Side-chain replacements in a minibinder against a GtrA-like protein

An arginine stood out in the binding site, a positive charge set among aromatic and aliphatic side chains. It belonged to the target, a GtrA-like protein domain-containing protein from Opitutae, which faced a 70-residue minibinder with two helices.

Target sequence: MAALASAFFILWGVYINWNYGTEAIIQVGVTQGIISFVSTFISSDALQRLYRTIKRFGWHGSINVPVGFLLINGAIFGAHFLAGTPRILPTMAPGLIVSVFFCSAYTYRLSLAFAKREA

Starting binder: PRRGLYEAGAFKFAMHSLVGSIAERIRRRGGELSPRTEITLFLVQIVADIVAYRMMLDDLDEQLEEELRQ

In silico complex, binder last:
Amino acid sequence: MAALASAFFILWGVYINWNYGTEAIIQVGVTQGIISFVSTFISSDALQRLYRTIKRFGWHGSINVPVGFLLINGAIFGAHFLAGTPRILPTMAPGLIVSVFFCSAYTYRLSLAFAKREA
Amino acid sequence: PRRGLYEAGAFKFAMHSLVGSIAERIRRRGGELSPRTEITLFLVQIVADIVAYRMMLDDLDEQLEEELRQ
């Protein structure tokens, strides 16, 4: 499902932009897509590793939410900066809003799993 | 092994690539993004991110269930 959806939207983007200075438009789109793809895997791994580290220090797991938010979105900001994205913060804005809830929900799920192991 | 995570990543790739290409195409036509167009692209990205994050949460749930079996 998602692989077919991804292929369709990529081909659609290429088709729509063919006649309008296609090279630069495709570069901008692919750059944002690559950052988003990579960040998906990094976010999952980072939140899990960070949560375990926080618990090893004896701290409350809820600290994972603000720290994970900053780490993940800081990495995305850095990736956009290195790629030369012209308007980094507007590009990130929808993700910043949603990531507040994502980090909270992800950390909550991790906290439940840790509570079960102690039982 | 992590099919839900790959699906989320692929979906985000497609949606963010599309939104970025559309915005750049409009900008290169010498036009400015109208407030209505900016809000539309913003909302599309929010919905796309919600869907992808739900897939990632489902992936986490599956991963945690496997760890409990050990």

All structures and binding effects here, however plausible, were computed and not measured. Each variant was made from, and compared with, the best design so far, called the incumbent.

Variant 1, His16 to Asn with Met56 to His, had far lower predicted affinity than the starting binder. His16, on the first helix, had hydrogen-bonded to target Ser36, while Met56, on the second, had rested against target Thr40 and Phe102. The variant could not be placed reliably, so its own contacts were unknown.

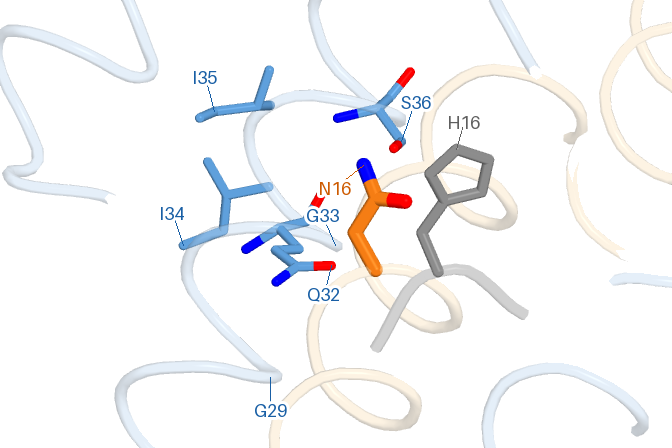
His16 to Asn, laid onto the earlier pose, with the old side chain gray, the new one orange and target residues, including Gln32 and Ser36, blue. In every panel, a dashed line is a polar contact in that particular model; the text counts only contacts that most of the models share.

Were the binder to take on Gly9 to Ala, Lys12 to Ala and Ser21 to Ala, predicted binding would stay about the same. Ala9 settled against target Phe37, Thr40 and Phe41, but Ala12 gave up the lysine's hydrogen bond to target Ser39. Position 21 remained marginal. Gain and loss may have cancelled, and the incumbent stayed.

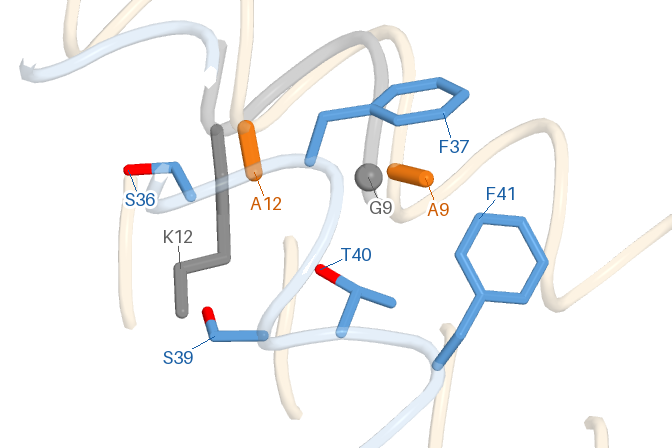
Gly9 to Ala and Lys12 to Ala, with target Ser36, Phe37, Ser39, Thr40 and Phe41.

Next assessed was Gly9 to Ala with Lys12 to Arg, and its modelled binding was stronger than the incumbent's. Ala9 packed as in the previous variant, while Arg12 kept the bond to target Ser39 and added others to Thr40 and the Ser36 backbone. Arginine's broad hydrogen-bonding group probably suited this polar patch. Both replacements were kept.

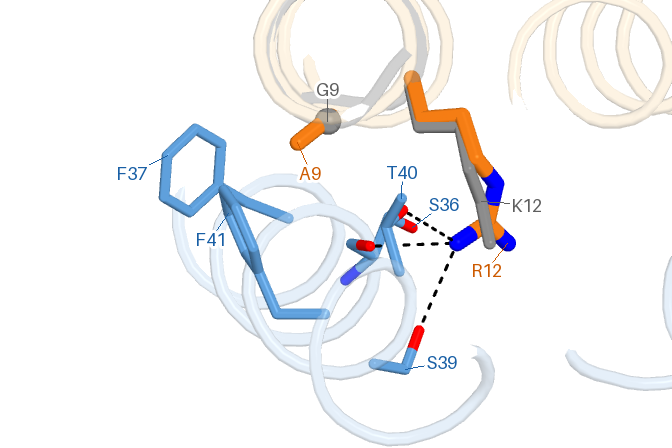
Lys12 to Arg and Gly9 to Ala, with target Ser36, Phe37, Ser39, Thr40 and Phe41.

For Leu57 to His with Leu60 to Ala, the predicted verdict was strongly unfavorable. These second-helix leucines had covered target Ala105, Tyr106, Arg109 and Leu110. No trustworthy complex emerged, plausibly because a polar ring and a short methyl could not replace that hydrophobic cover.

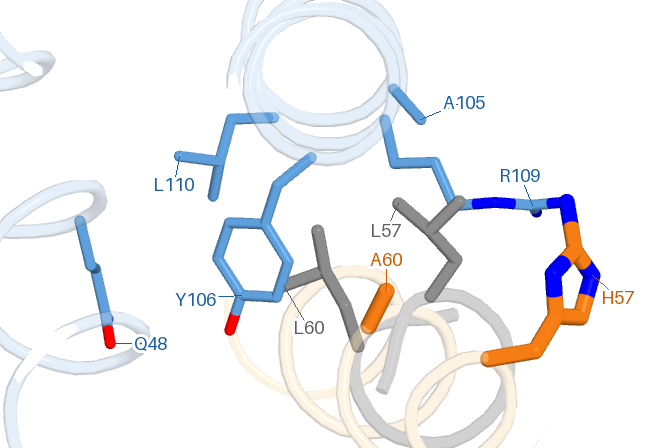
Leu60 to Ala and Leu57 to His, with target Ala105, Tyr106, Arg109 and Leu110.

Variant 5, Glu38 to Asp with Asp61 to Gln, had similar predicted affinity and was not kept. Position 38 made no lasting target contact in either form. Gln61 lost the salt bridge to target Arg109 and merely brushed it, suggesting that this charge pair was dispensable.

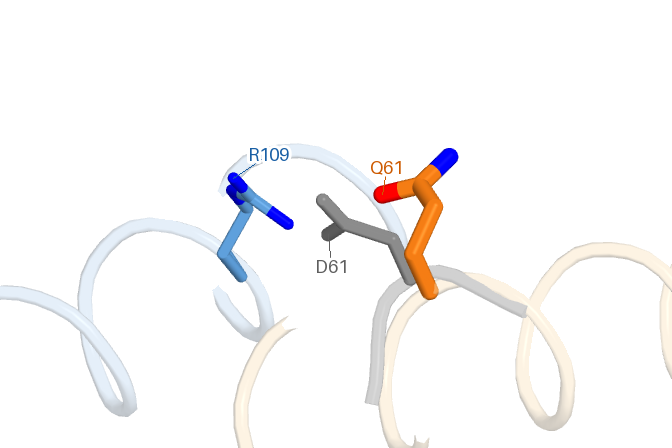
Asp61 to Gln, with target Arg109.

With Arg25 to Ala and Tyr53 to Met, the computed result was an improvement in binding. Ala25 still touched target Ile25. On the second helix, Tyr53 had lain against target Val98 and Phe102, whereas Met53 met Phe101 and Phe102. A flexible nonpolar chain may have fitted those rings better, though its effect was not isolated. This variant became the incumbent.

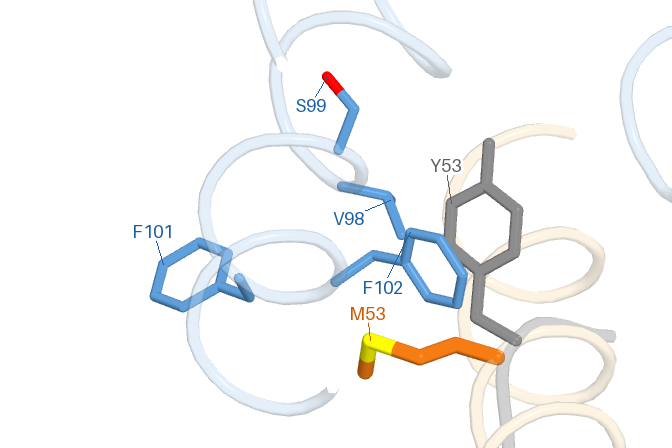
Tyr53 to Met, with target Val98, Phe101 and Phe102.

The variant with Gly20 to Ala and Gly30 to Ser was predicted to bind more strongly than the incumbent. Gly20 had only grazed the target, but Ala20 pressed against its Val28 and Gln32, and neighboring binder Ser21 gained a hydrogen bond to the target Ile25 backbone. Ser30 made no steady contact. The added methyl may have filled a gap and steadied the first helix. Both replacements were carried forward.

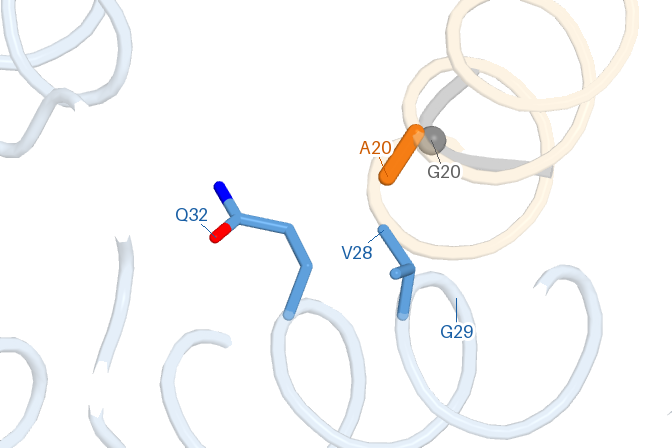
Gly20 to Ala, with target Val28, Gly29 and Gln32.

On Ile46 to Phe with Gln63 to His, the computed verdict was unfavorable. Phe46 retained target Ile97 and Val98 but lost Pro94, and His63 dropped the hydrogen bond to target Gln48. Either loss could have been responsible.

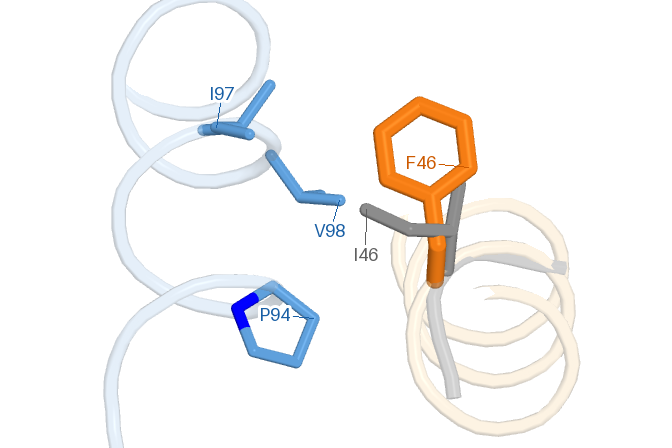
Ile46 to Phe, with target Pro94, Ile97 and Val98.

Variant 9, Phe13 to Arg with Glu24 to Arg, had lower predicted affinity. Arg13 kept target Gly33 and Phe37 but lost Ile10 and Ile34, while Arg24 kept target Ile25 but lost Val28. Packing along the first helix thinned, and a charge at position 13 probably suited its nonpolar surroundings poorly.

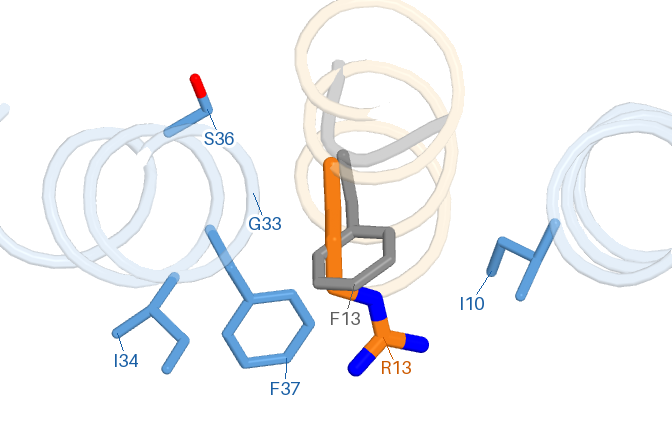
Phe13 to Arg, with target Ile10, Gly33, Ile34 and Phe37.

Were the binder to adopt His16 to Gln and Met56 to Gln, the expected result would be a large loss of binding. Gln16 preserved the contacts with target Gln32 and Ser36. Gln56 stayed against target Thr40 and Phe102 and even added hydrogen bonds to Ser43, Ser44 and the Thr40 backbone, although binder Arg2 and Leu5 lost hold of that Ser44. The contacts alone did not explain so large a drop; burying an amide may have cost more than its bonds repaid.

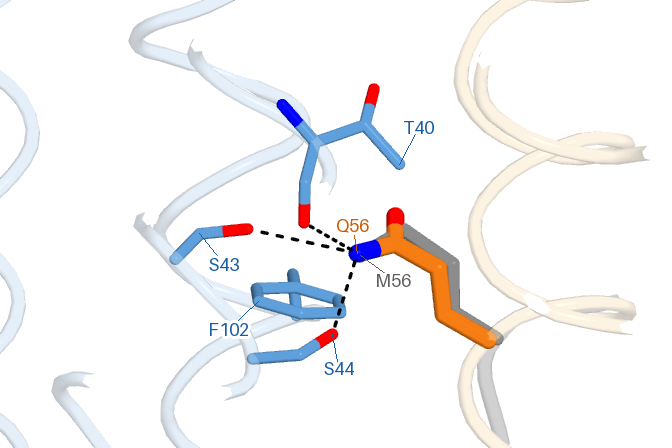
Met56 to Gln, with target Thr40, Ser43, Ser44 and Phe102.

Next came Ala9 to Ile, Glu24 to Leu and Met56 to Lys, with modelled binding far weaker than the incumbent's. No dependable pose was found. Isoleucine may have crowded target Phe37, Thr40 and Phe41, where alanine had fitted, or lysine may have buried a charge beside target Phe102. The effect of Leu24, at a position facing target Ile25 and Val28, could not be separated.

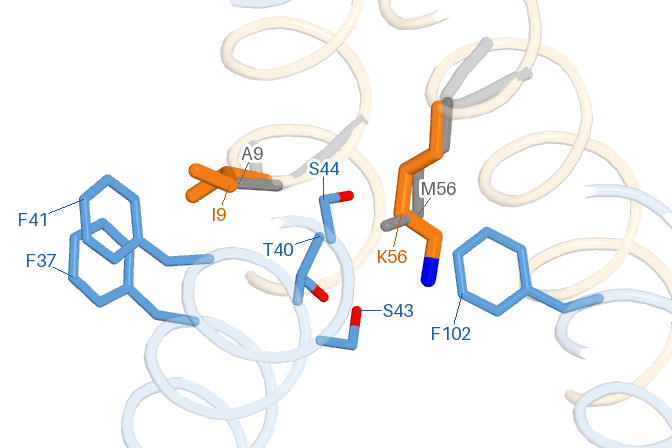
Met56 to Lys and Ala9 to Ile, with target Phe37, Thr40, Phe41 and Phe102.

For Leu5 to Phe with Ile50 to Pro, the predicted verdict was strongly unfavorable. Leu5 had sat against target Thr40, Phe41 and Ser44, while Ile50 scarcely reached target Val98. The variant's placement was uncertain. Proline likely disrupted the second helix, though the larger ring at position 5 could also have interfered.

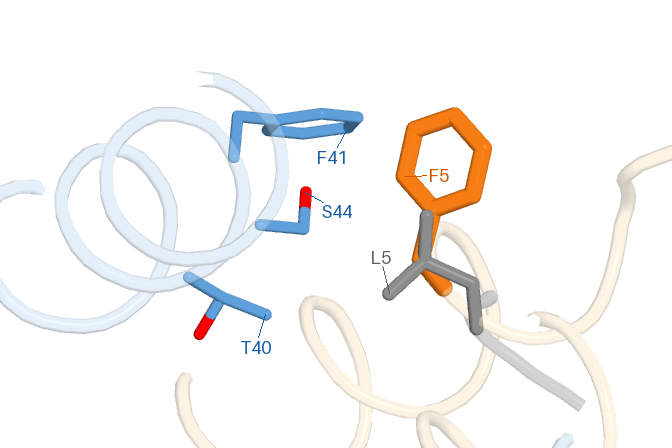
Leu5 to Phe, with target Thr40, Phe41 and Ser44.

Variant 13, Ser17 to Gly with Asp49 to Glu, had similar computed affinity and was set aside. The longer Glu49 reached target Gly95 as well as Val98, whereas Gly17 loosened the contact with target Gly29. These changes may have offset each other.

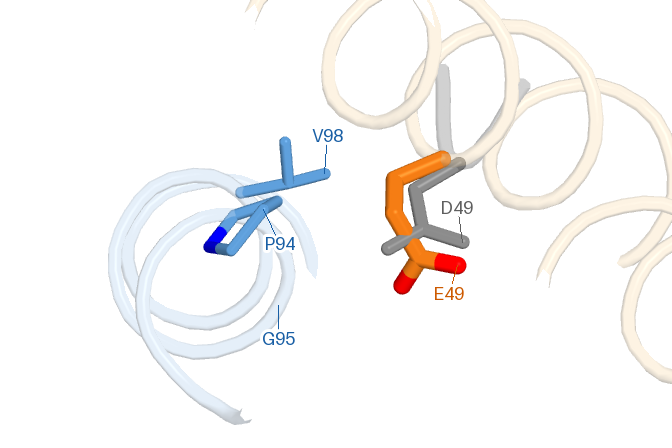
Asp49 to Glu, with target Pro94, Gly95 and Val98.

With Asp49 to Glu, Asp58 to Arg and Leu68 to Glu, the predicted result was an improvement in binding. Glu49 again reached target Gly95, and Arg58 had no steady target partner. Where Leu68 had only skimmed target Lys116 and Arg117, Glu68 formed a salt bridge with Lys116, a plausible but unisolated source of the gain. All three entered the incumbent.

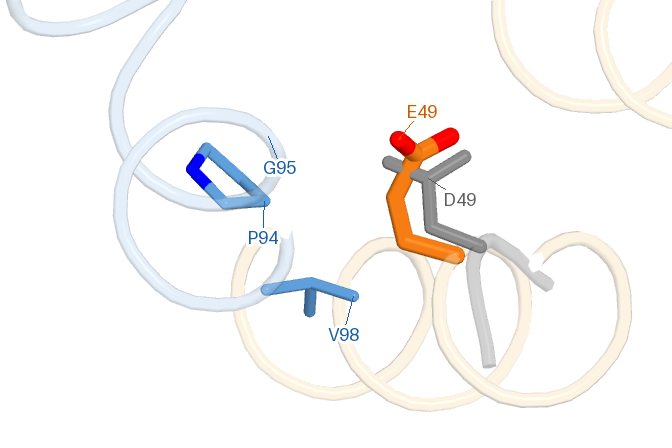
Asp49 to Glu, beside target Pro94, Gly95 and Val98.

The variant with Pro1 to Ser, Ile46 to Phe and Arg54 to Leu was modelled as binding more strongly, and it was kept. Ile46 had by now lost target Val98, and Phe46 spanned Pro94, Ile97 and Val98 together. Positions 1 and 54 made no lasting target contact, though they could have acted indirectly. Phe46 had also appeared in a weaker variant, so its value may have depended on the accompanying residues.

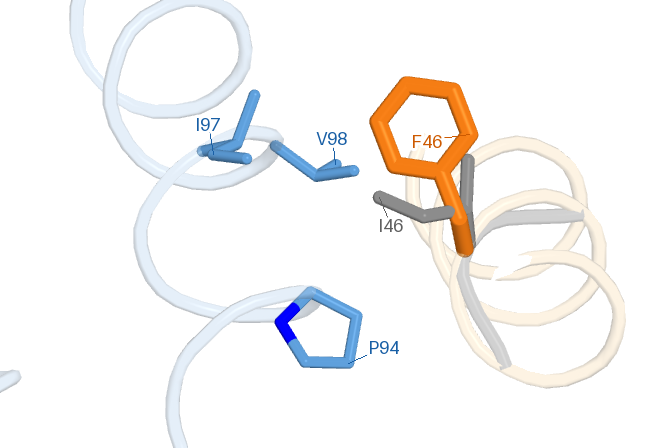
Ile46 to Phe, beside target Pro94, Ile97 and Val98.

On Tyr6 to Arg, Leu57 to Ile and Leu60 to Ile, the computed verdict was neutral, and the incumbent stayed. Arg6 still leaned on target Phe41. The isoleucines maintained the cover over target Ala105, Tyr106, Arg109 and Leu110, with Ile60 also reaching Gln48. This patch appeared to accept either branched shape.

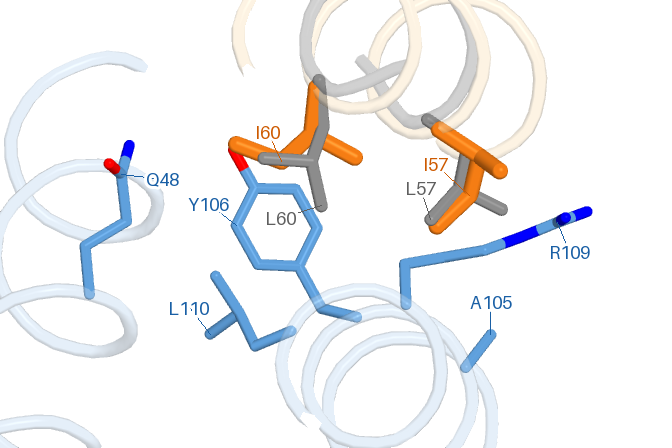
Leu60 to Ile and Leu57 to Ile, with target Gln48, Ala105, Tyr106, Arg109 and Leu110.

Variant 17, Leu60 to Trp with Glu68 to Asp, had far lower predicted affinity. Asp68 kept the salt bridge to target Lys116. Trp60 retained the leucine's contacts and extended to target Gln48, which lost its hydrogen bond to binder Gln63. Crowding by the indole was possible, but the contacts did not fully account for the drop.

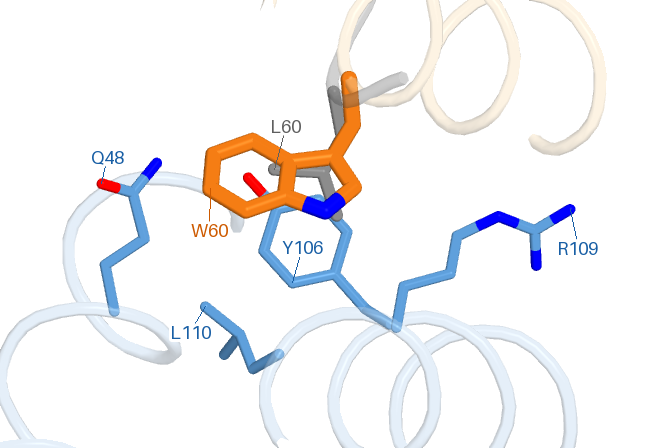
Leu60 to Trp, with target Gln48, Tyr106, Arg109 and Leu110.

The best design overall was variant 15, predicted to bind far better than the starting binder, with a confidently modelled interface. It carried the new residues Ser1, Ala9, Arg12, Ala20, Ala25, Ser30, Phe46, Glu49, Met53, Leu54, Arg58 and Glu68.

Final binder: SRRGLYEAAAFRFAMHSLVASIAEAIRRRSGELSPRTEITLFLVQFVAEIVAMLMMLRDLDEQLEEEERQ

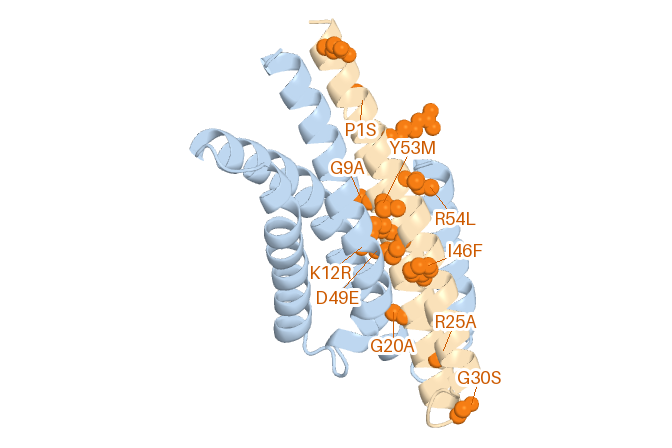
The whole final complex, with the target pale blue, the binder pale orange and side chains that differ from the start as orange spheres.

Because replacements came in groups, preferences at single positions remained inferences. On the binder's first helix, the predictions favored alanine at 9 and 20, close against target Phe37 and Val28 respectively, arginine at 12 for the target's serine and threonine patch, and phenylalanine at 13. On the second, they favored a nonpolar face of Phe46, Met53, Met56 and leucine or isoleucine at 57 and 60, running along the target from Pro94 to Leu110. Glutamates at 49 and 68 completed that helix's contacts, the latter pairing with target Lys116. The predictions disfavored variants with polar or charged residues at 13, 56 or 57, even when hydrogen bonds were gained, as well as those with extra bulk at 9, a much smaller or larger residue at 60, or proline within the second helix.